# Editing a minibinder against ribosomal-protein-serine acetyltransferase

The target was ribosomal-protein-serine acetyltransferase from Agreia.

Target sequence: MTFRIDSSFLPVDLGGGASLVLRDLDTVDEMLALTERNLGRLRKWEHWAHAEQTREALAAYTTWLVSQYSLGYAVPAAIRLDDQLVGAVTARTDSYSLVTELGFWIDGAFEGRGLVGRASAALVHRLQNAGAPRIEIKTSVQNDRSRRVAERLGFVHEGTLRSALQVGDTRHDLAVYSWVPLTDQ

Starting minibinder: MRKLELYFKVKDSETAKKLAIEILLILLQANYDGDAKIYFESEDGEAVAKLNSKGFHFFRYPKKR

The predicted pose of the binder on its target:
Amino acid sequence: MTFRIDSSFLPVDLGGGASLVLRDLDTVDEMLALTERNLGRLRKWEHWAHAEQTREALAAYTTWLVSQYSLGYAVPAAIRLDDQLVGAVTARTDSYSLVTELGFWIDGAFEGRGLVGRASAALVHRLQNAGAPRIEIKTSVQNDRSRRVAERLGFVHEGTLRSALQVGDTRHDLAVYSWVPLTDQ
Amino acid sequence: MRKLELYFKVKDSETAKKLAIEILLILLQANYDGDAKIYFESEDGEAVAKLNSKGFHFFRYPKKR
Repeated sequence: MTFRIDSSFLPVDLGGGASLVLRDLDTVDEMLALTERNLGRLRKWEHWAHAEQTREALAAYTTWLVSQYSLGYAVPAAIRLDDQLVGAVTARTDSYSLVTELGFWIDGAFEGRGLVGRASAALVHRLQNAGAPRIEIKTSVQNDRSRRVAERLGFVHEGTLRSALQVGDTRHDLAVYSWVPLTDQ
Repeated sequence: MRKLELYFKVKDSETAKKLAIEILLILLQANYDGDAKIYFESEDGEAVAKLNSKGFHFFRYPKKR
């Protein structure tokens, strides 16, 4: 009656020179640089991009994520293409409810190549095969790219939470997408 | 429901950031897997540290002169 992530979730070969790799202390400097050059785009949709970006905070968080991965409650992945990091895909499971939330973003120079979709699908398929009872994607209703990713993954749009997402000094309506396993009658 | 909310009065926002990171490391050691929001009040303004599905992030709201 339990669902847990294990070490076989990463790495994942995505083909075409692309893969999902574990974020860890060796990736911190590259991930920080990637984040910093994408802040303008990220600030449109992500409140966290309005926060101070420091190596110290990212390293502490990365250490926490790796611990959660070893405990079975997170998959902290980066998208690697041709030996460089170009994006992030993270799954985080609440250990009480066993609901998993998926988050993703990609470097602007690499948008439109289907990389986020392939990376998200690979991670979702592993979560489904591991017995995840519910996977969620939550994003601004205005974020068409993220909504299309959820739709192509076959997630169901369950509703919109009015004014539920803070982004900087503004608020967005939040689209909620989910996947649940089919039930036998 | 795994939410932790804390409130501190501290000297300044740099002290707030250091304390927020130390609290995150304690949560790591305790295998905490929930969300956290830590409010800081100081002489140079307010700050908030957040731990959630989007990461661990520190926001400063300095006082205006």

All structures and binding changes described here are computed predictions, not measurements.

## 1. N31G, S53E and R60F

The variant combining N31G, S53E and R60F ranked worse than the starting design, which remained the baseline. In the binder's loops, N31 had rested against target L71 and S53 had hydrogen-bonded to target E101. On strand 4, R60 had formed a salt bridge with target E52. The variant could not be placed reliably on the target, and no single edit can be blamed.

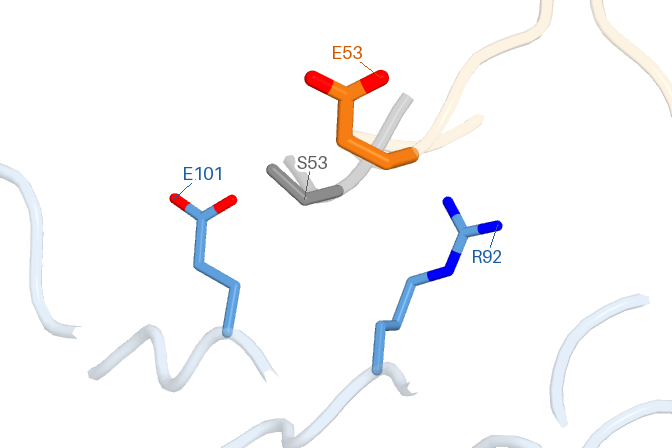
S53E near target R92 and E101, with the old side chain in gray, the new one in orange and target residues in blue. These views use one predicted model apiece and draw its polar contacts as dashes; the text counts only contacts that most of the models share.

## 2. F56M, F58Y and R60K

Making F56M, F58Y and R60K together on strand 4 gave a poorer predicted binder. Binder F56 had packed against target Y61, while target E52 had held both the backbone of F58 and the charged tip of R60. These edits look conservative, yet they left the binding arrangement uncertain. Similar residues still differ in shape and hydrogen-bond geometry, which may have mattered.

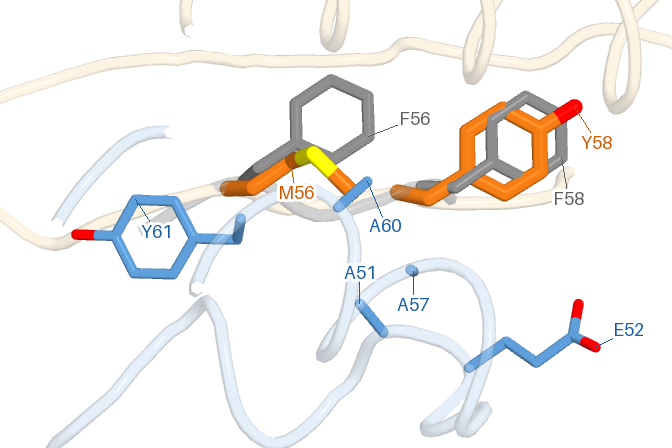
F56M and F58Y laid onto the earlier design's pose, with target A51, E52, A57, A60 and Y61.

## 3. H57F

On its own, the strand 4 edit H57F scored below the baseline. The histidine had nestled against target W48 and A51. Phenylalanine keeps a flat ring, though a larger and less polar one, and seems a reasonable match for those neighbors. The variant had no dependable pose, and the old contacts do not explain the loss.

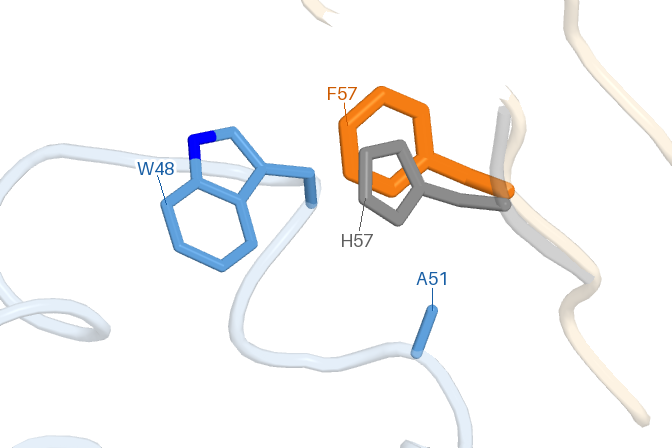
H57F overlaid on the earlier design's pose, beside target W48 and A51.

## 4. S53E

The loop edit S53E, this time alone, ranked worse. It replaced a serine hydrogen-bonded to target E101 with a longer, negatively charged side chain. Repulsion between the glutamates is a plausible cost in this design, although the predicted complex was too uncertain to show it.

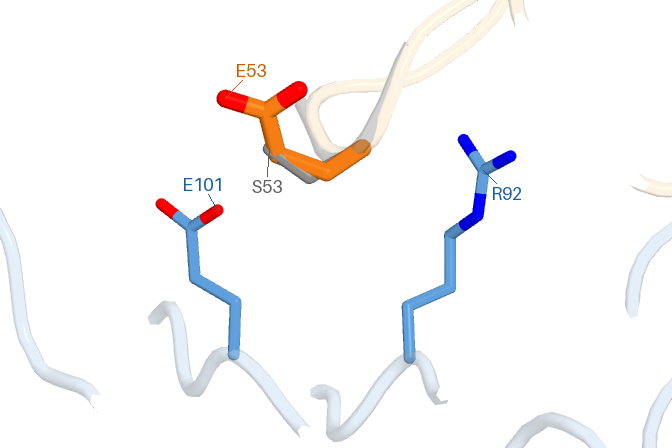
S53E with target R92 and E101.

## 5. L51A

L51A, on strand 3, produced a poorer predicted binder. The leucine had lain against the aromatic rings of target Y61 and W64, both on a helix. With alanine, no clear binding mode emerged. A lone methyl group probably covered too little of this hydrophobic surface.

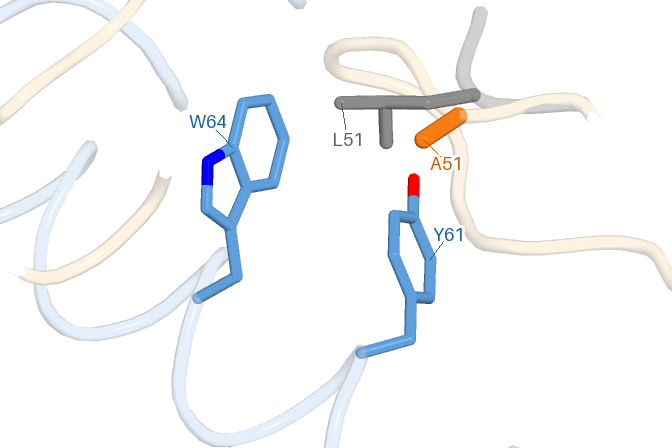
L51A laid onto the earlier design's pose, next to target Y61 and W64.

## 6. Y32L, G55V and R60Y

With Y32L, G55V and R60Y, the design scored below the baseline. The backbone of binder loop residue Y32 had hydrogen-bonded to target W64 and Q68, and G55 on strand 4 had only grazed target Y61. Leucine may have shifted the loop, valine may have crowded the strand, and tyrosine could not keep R60's salt bridge to target E52. Without a trustworthy pose, these possibilities stayed unresolved.

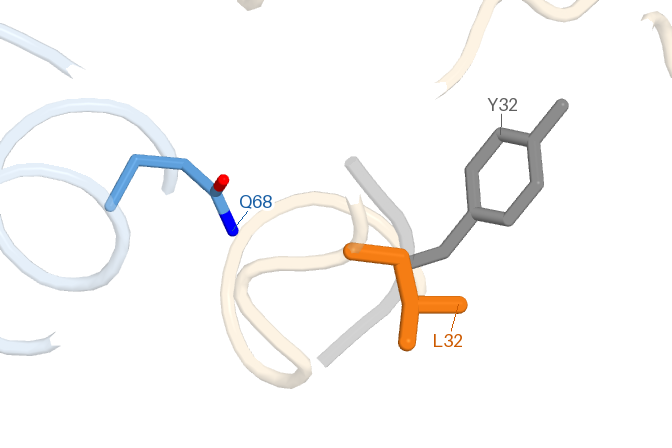
Y32L superimposed on the earlier design's pose, with target Q68.

## 7. R60E

The charge reversal R60E ranked worse. Where the binder's arginine had paired with target E52, glutamate would set one acid against another. The variant's placement was unreliable, so it is unclear whether added repulsion or the missing salt bridge mattered more.

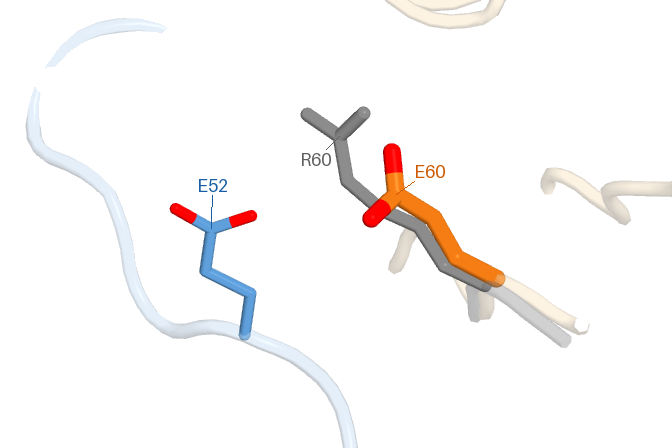
R60E alongside target E52.

## 8. D33N, D35N and S53E

Together, D33N, D35N and S53E ranked better, and this variant became the baseline. In its loop, binder D33 had hydrogen-bonded to target S95 and, through its own backbone, to target R92. N33 kept those bonds and added others to target Q68 and the backbone of target T93. Asparagine's amide can donate hydrogen bonds as well as accept them, which probably suited this polar site.

The other changes looked less favorable. On strand 2, D35's salt bridge with target R92 dwindled to a glancing contact, and E53 sat against the like charge of target E101. Since S53E alone had ranked worse, one or both asparagines likely supplied the gain, perhaps partly by reducing the binder's negative charge.

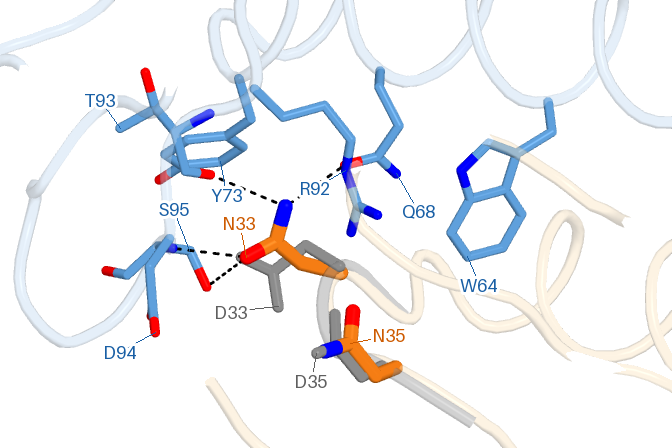
D33N and D35N among target W64, Q68, Y73, R92, T93, D94 and S95.

## 9. R2L, N33L and F58V

The variant carrying R2L, N33L and F58V was a poorer predicted binder than the new baseline. Binder R2 had leaned on target Y96, F58 had shared a backbone hydrogen bond with target E52, and N33 had linked target Q68, R92, T93 and S95. Leucine's side chain cannot hydrogen-bond, making N33L a natural suspect, but the edits were not separated and no convincing complex emerged.

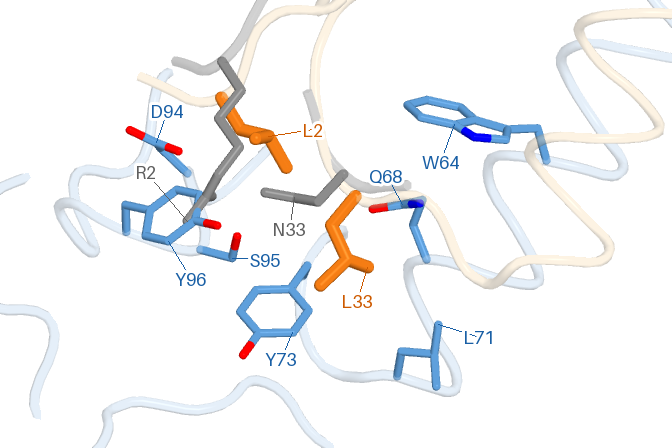
N33L and R2L with nearby target residues, including Q68, Y73, S95 and Y96.

## 10. L28A

L28A, in helix 1, scored far above the baseline and was carried forward. Alanine still touched target T63 and W64, as leucine had. The new contacts appeared elsewhere along the binder's helix: I21 reached target A57, L24 reached target Y61, and L25 reached target A60. This suggests that leucine had propped the two helices apart, and that trimming it let them settle together.

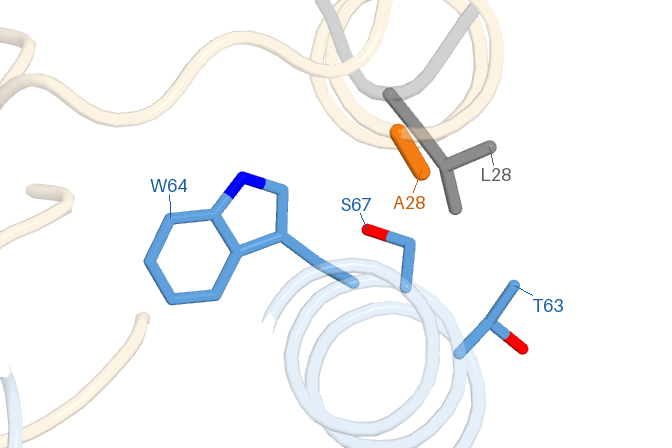
L28A facing target T63, W64 and S67.

## 11. R2E

Near the binder's N terminus, R2E ranked worse. In the current baseline, the arginine hydrogen-bonded to target S95, whereas glutamate found no lasting contact. Its shorter reach, or its negative charge near target D94, may have kept it away from that loop.

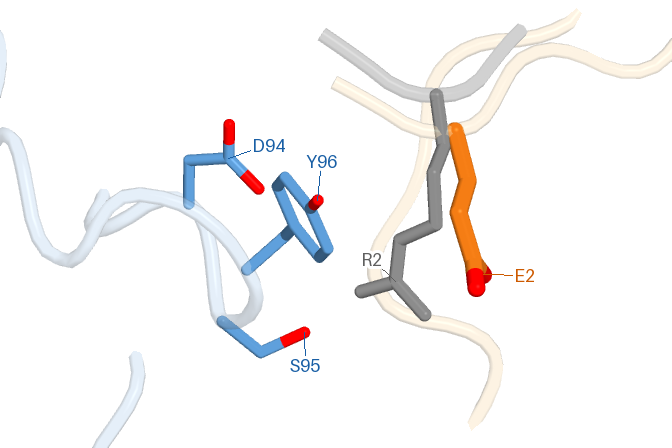
R2E near target D94, S95 and Y96.

## 12. L24W

The helix 1 edit L24W made a far poorer predicted binder. The leucine had fitted among target A60, Y61 and W64, and with tryptophan the binder no longer had a well-defined position. The bulky double ring probably lacked room between the helices, however well its hydrophobic character matched the site.

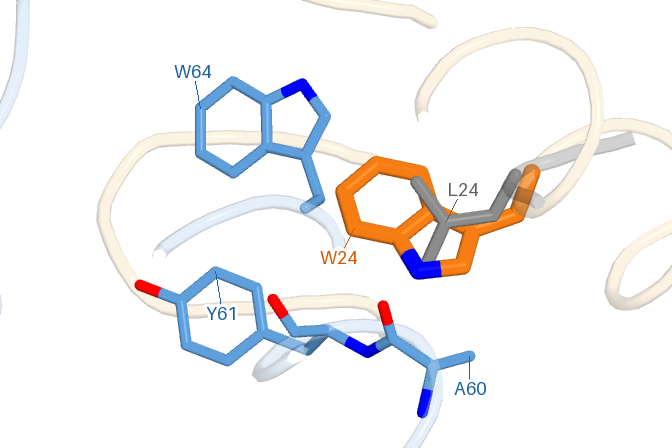
L24W with target A60, Y61 and W64.

## 13. F59G

With F59G on strand 4, the design scored far below the baseline. The phenylalanine had covered target H47 and A51, and the variant could not be positioned with any certainty. Glycine removes the whole side chain and tends to destabilize β-strands, so both lost packing and a looser strand could have contributed.

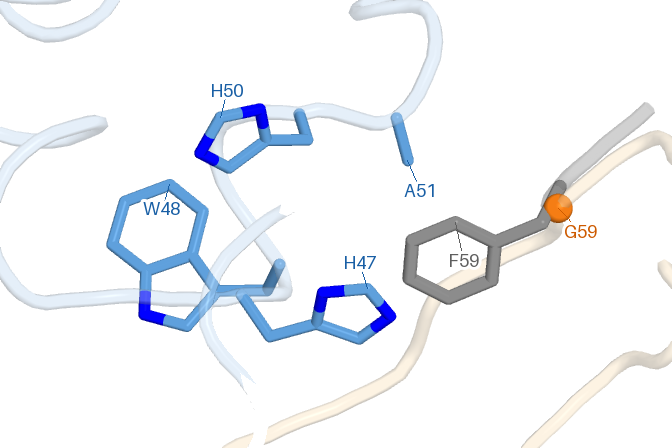
F59G beside target H47, W48, H50 and A51.

## 14. N31G

Tested alone, N31G ranked better and joined the baseline. The asparagine had pressed against target L71, while glycine only brushed target Q68 and L71, so the contacts do not account for the gain. Glycine's backbone freedom may have eased the loop leading into binder Y32 and N33. In variant 1, any such benefit may have been masked by the accompanying edits or the different baseline.

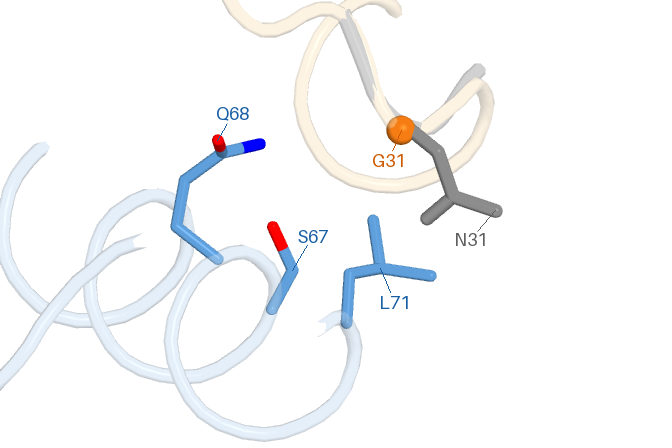
N31G next to target S67, Q68 and L71.

## 15. K50E, H57F and R60F

Combining K50E, H57F and R60F gave a better predicted binder, and all three edits were kept. On strand 3, K50 had skimmed target H47, while E50 made no stable contact. On strand 4, F57 lay against target H47 and W48, where histidine had met W48 and A51. F60 gave up the salt bridge to target E52 without finding another steady partner.

Elsewhere, binder M1 gained a backbone hydrogen bond to target D94 and F59 reached target H50, while binder K54 lost its salt bridge with target E46 and its contact with target W48. Better aromatic packing may have outweighed the lost charge pairs. Yet H57F alone had ranked worse in the starting design, so any benefit from it depended on context, and no single edit can take the credit.

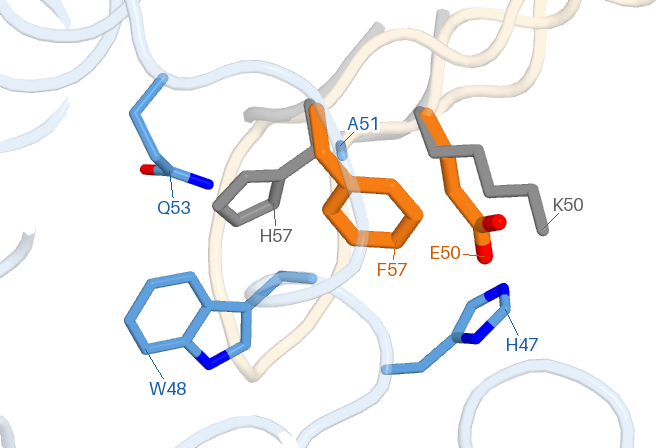
H57F and K50E with target H47, W48, A51 and Q53.

## The final design

Variant 15 was the best overall and ranked far better than the start, with a confidently predicted interface. It carried L28A, N31G, D33N, D35N, K50E, S53E, H57F and R60F.

Final sequence: MRKLELYFKVKDSETAKKLAIEILLILAQAGYNGNAKIYFESEDGEAVAELNEKGFFFFFYPKKR

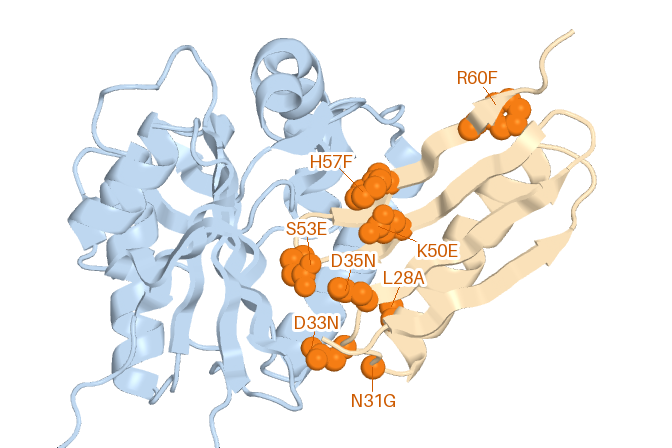
The whole final complex, with the target in pale blue, the binder in pale orange and side chains that differ from the start as orange spheres.

## What this target wants from a binder

The predictions favor closely fitted hydrophobic side chains against the target helix bearing A60, Y61, T63 and W64. On the binder, that means leucine at 24 and 51 and a small alanine at 28, supported by I21 and L25. Extra bulk at 24 or 28 is disfavored, as is trimming 51.

At the polar site formed by target Q68, R92, T93 and S95, they favor a hydrogen-bonding binder loop, with glycine at 31 and the backbone of residues 32 to 34 engaged. Asparagines at 33 and 35 appear suitable, although they were only introduced together. Arginine is preferred to glutamate at binder position 2.

Against target H47, W48, H50 and A51, they favor rings on strand 4, most clearly binder F59, with F57 appearing in a better variant only in combination. Binder K17 retained a salt bridge to target E52, whereas the one from R60 was dispensable in the final setting. The predictions argue against glycine at binder position 59, glutamate at 60, and glutamate at 53 without compensating edits.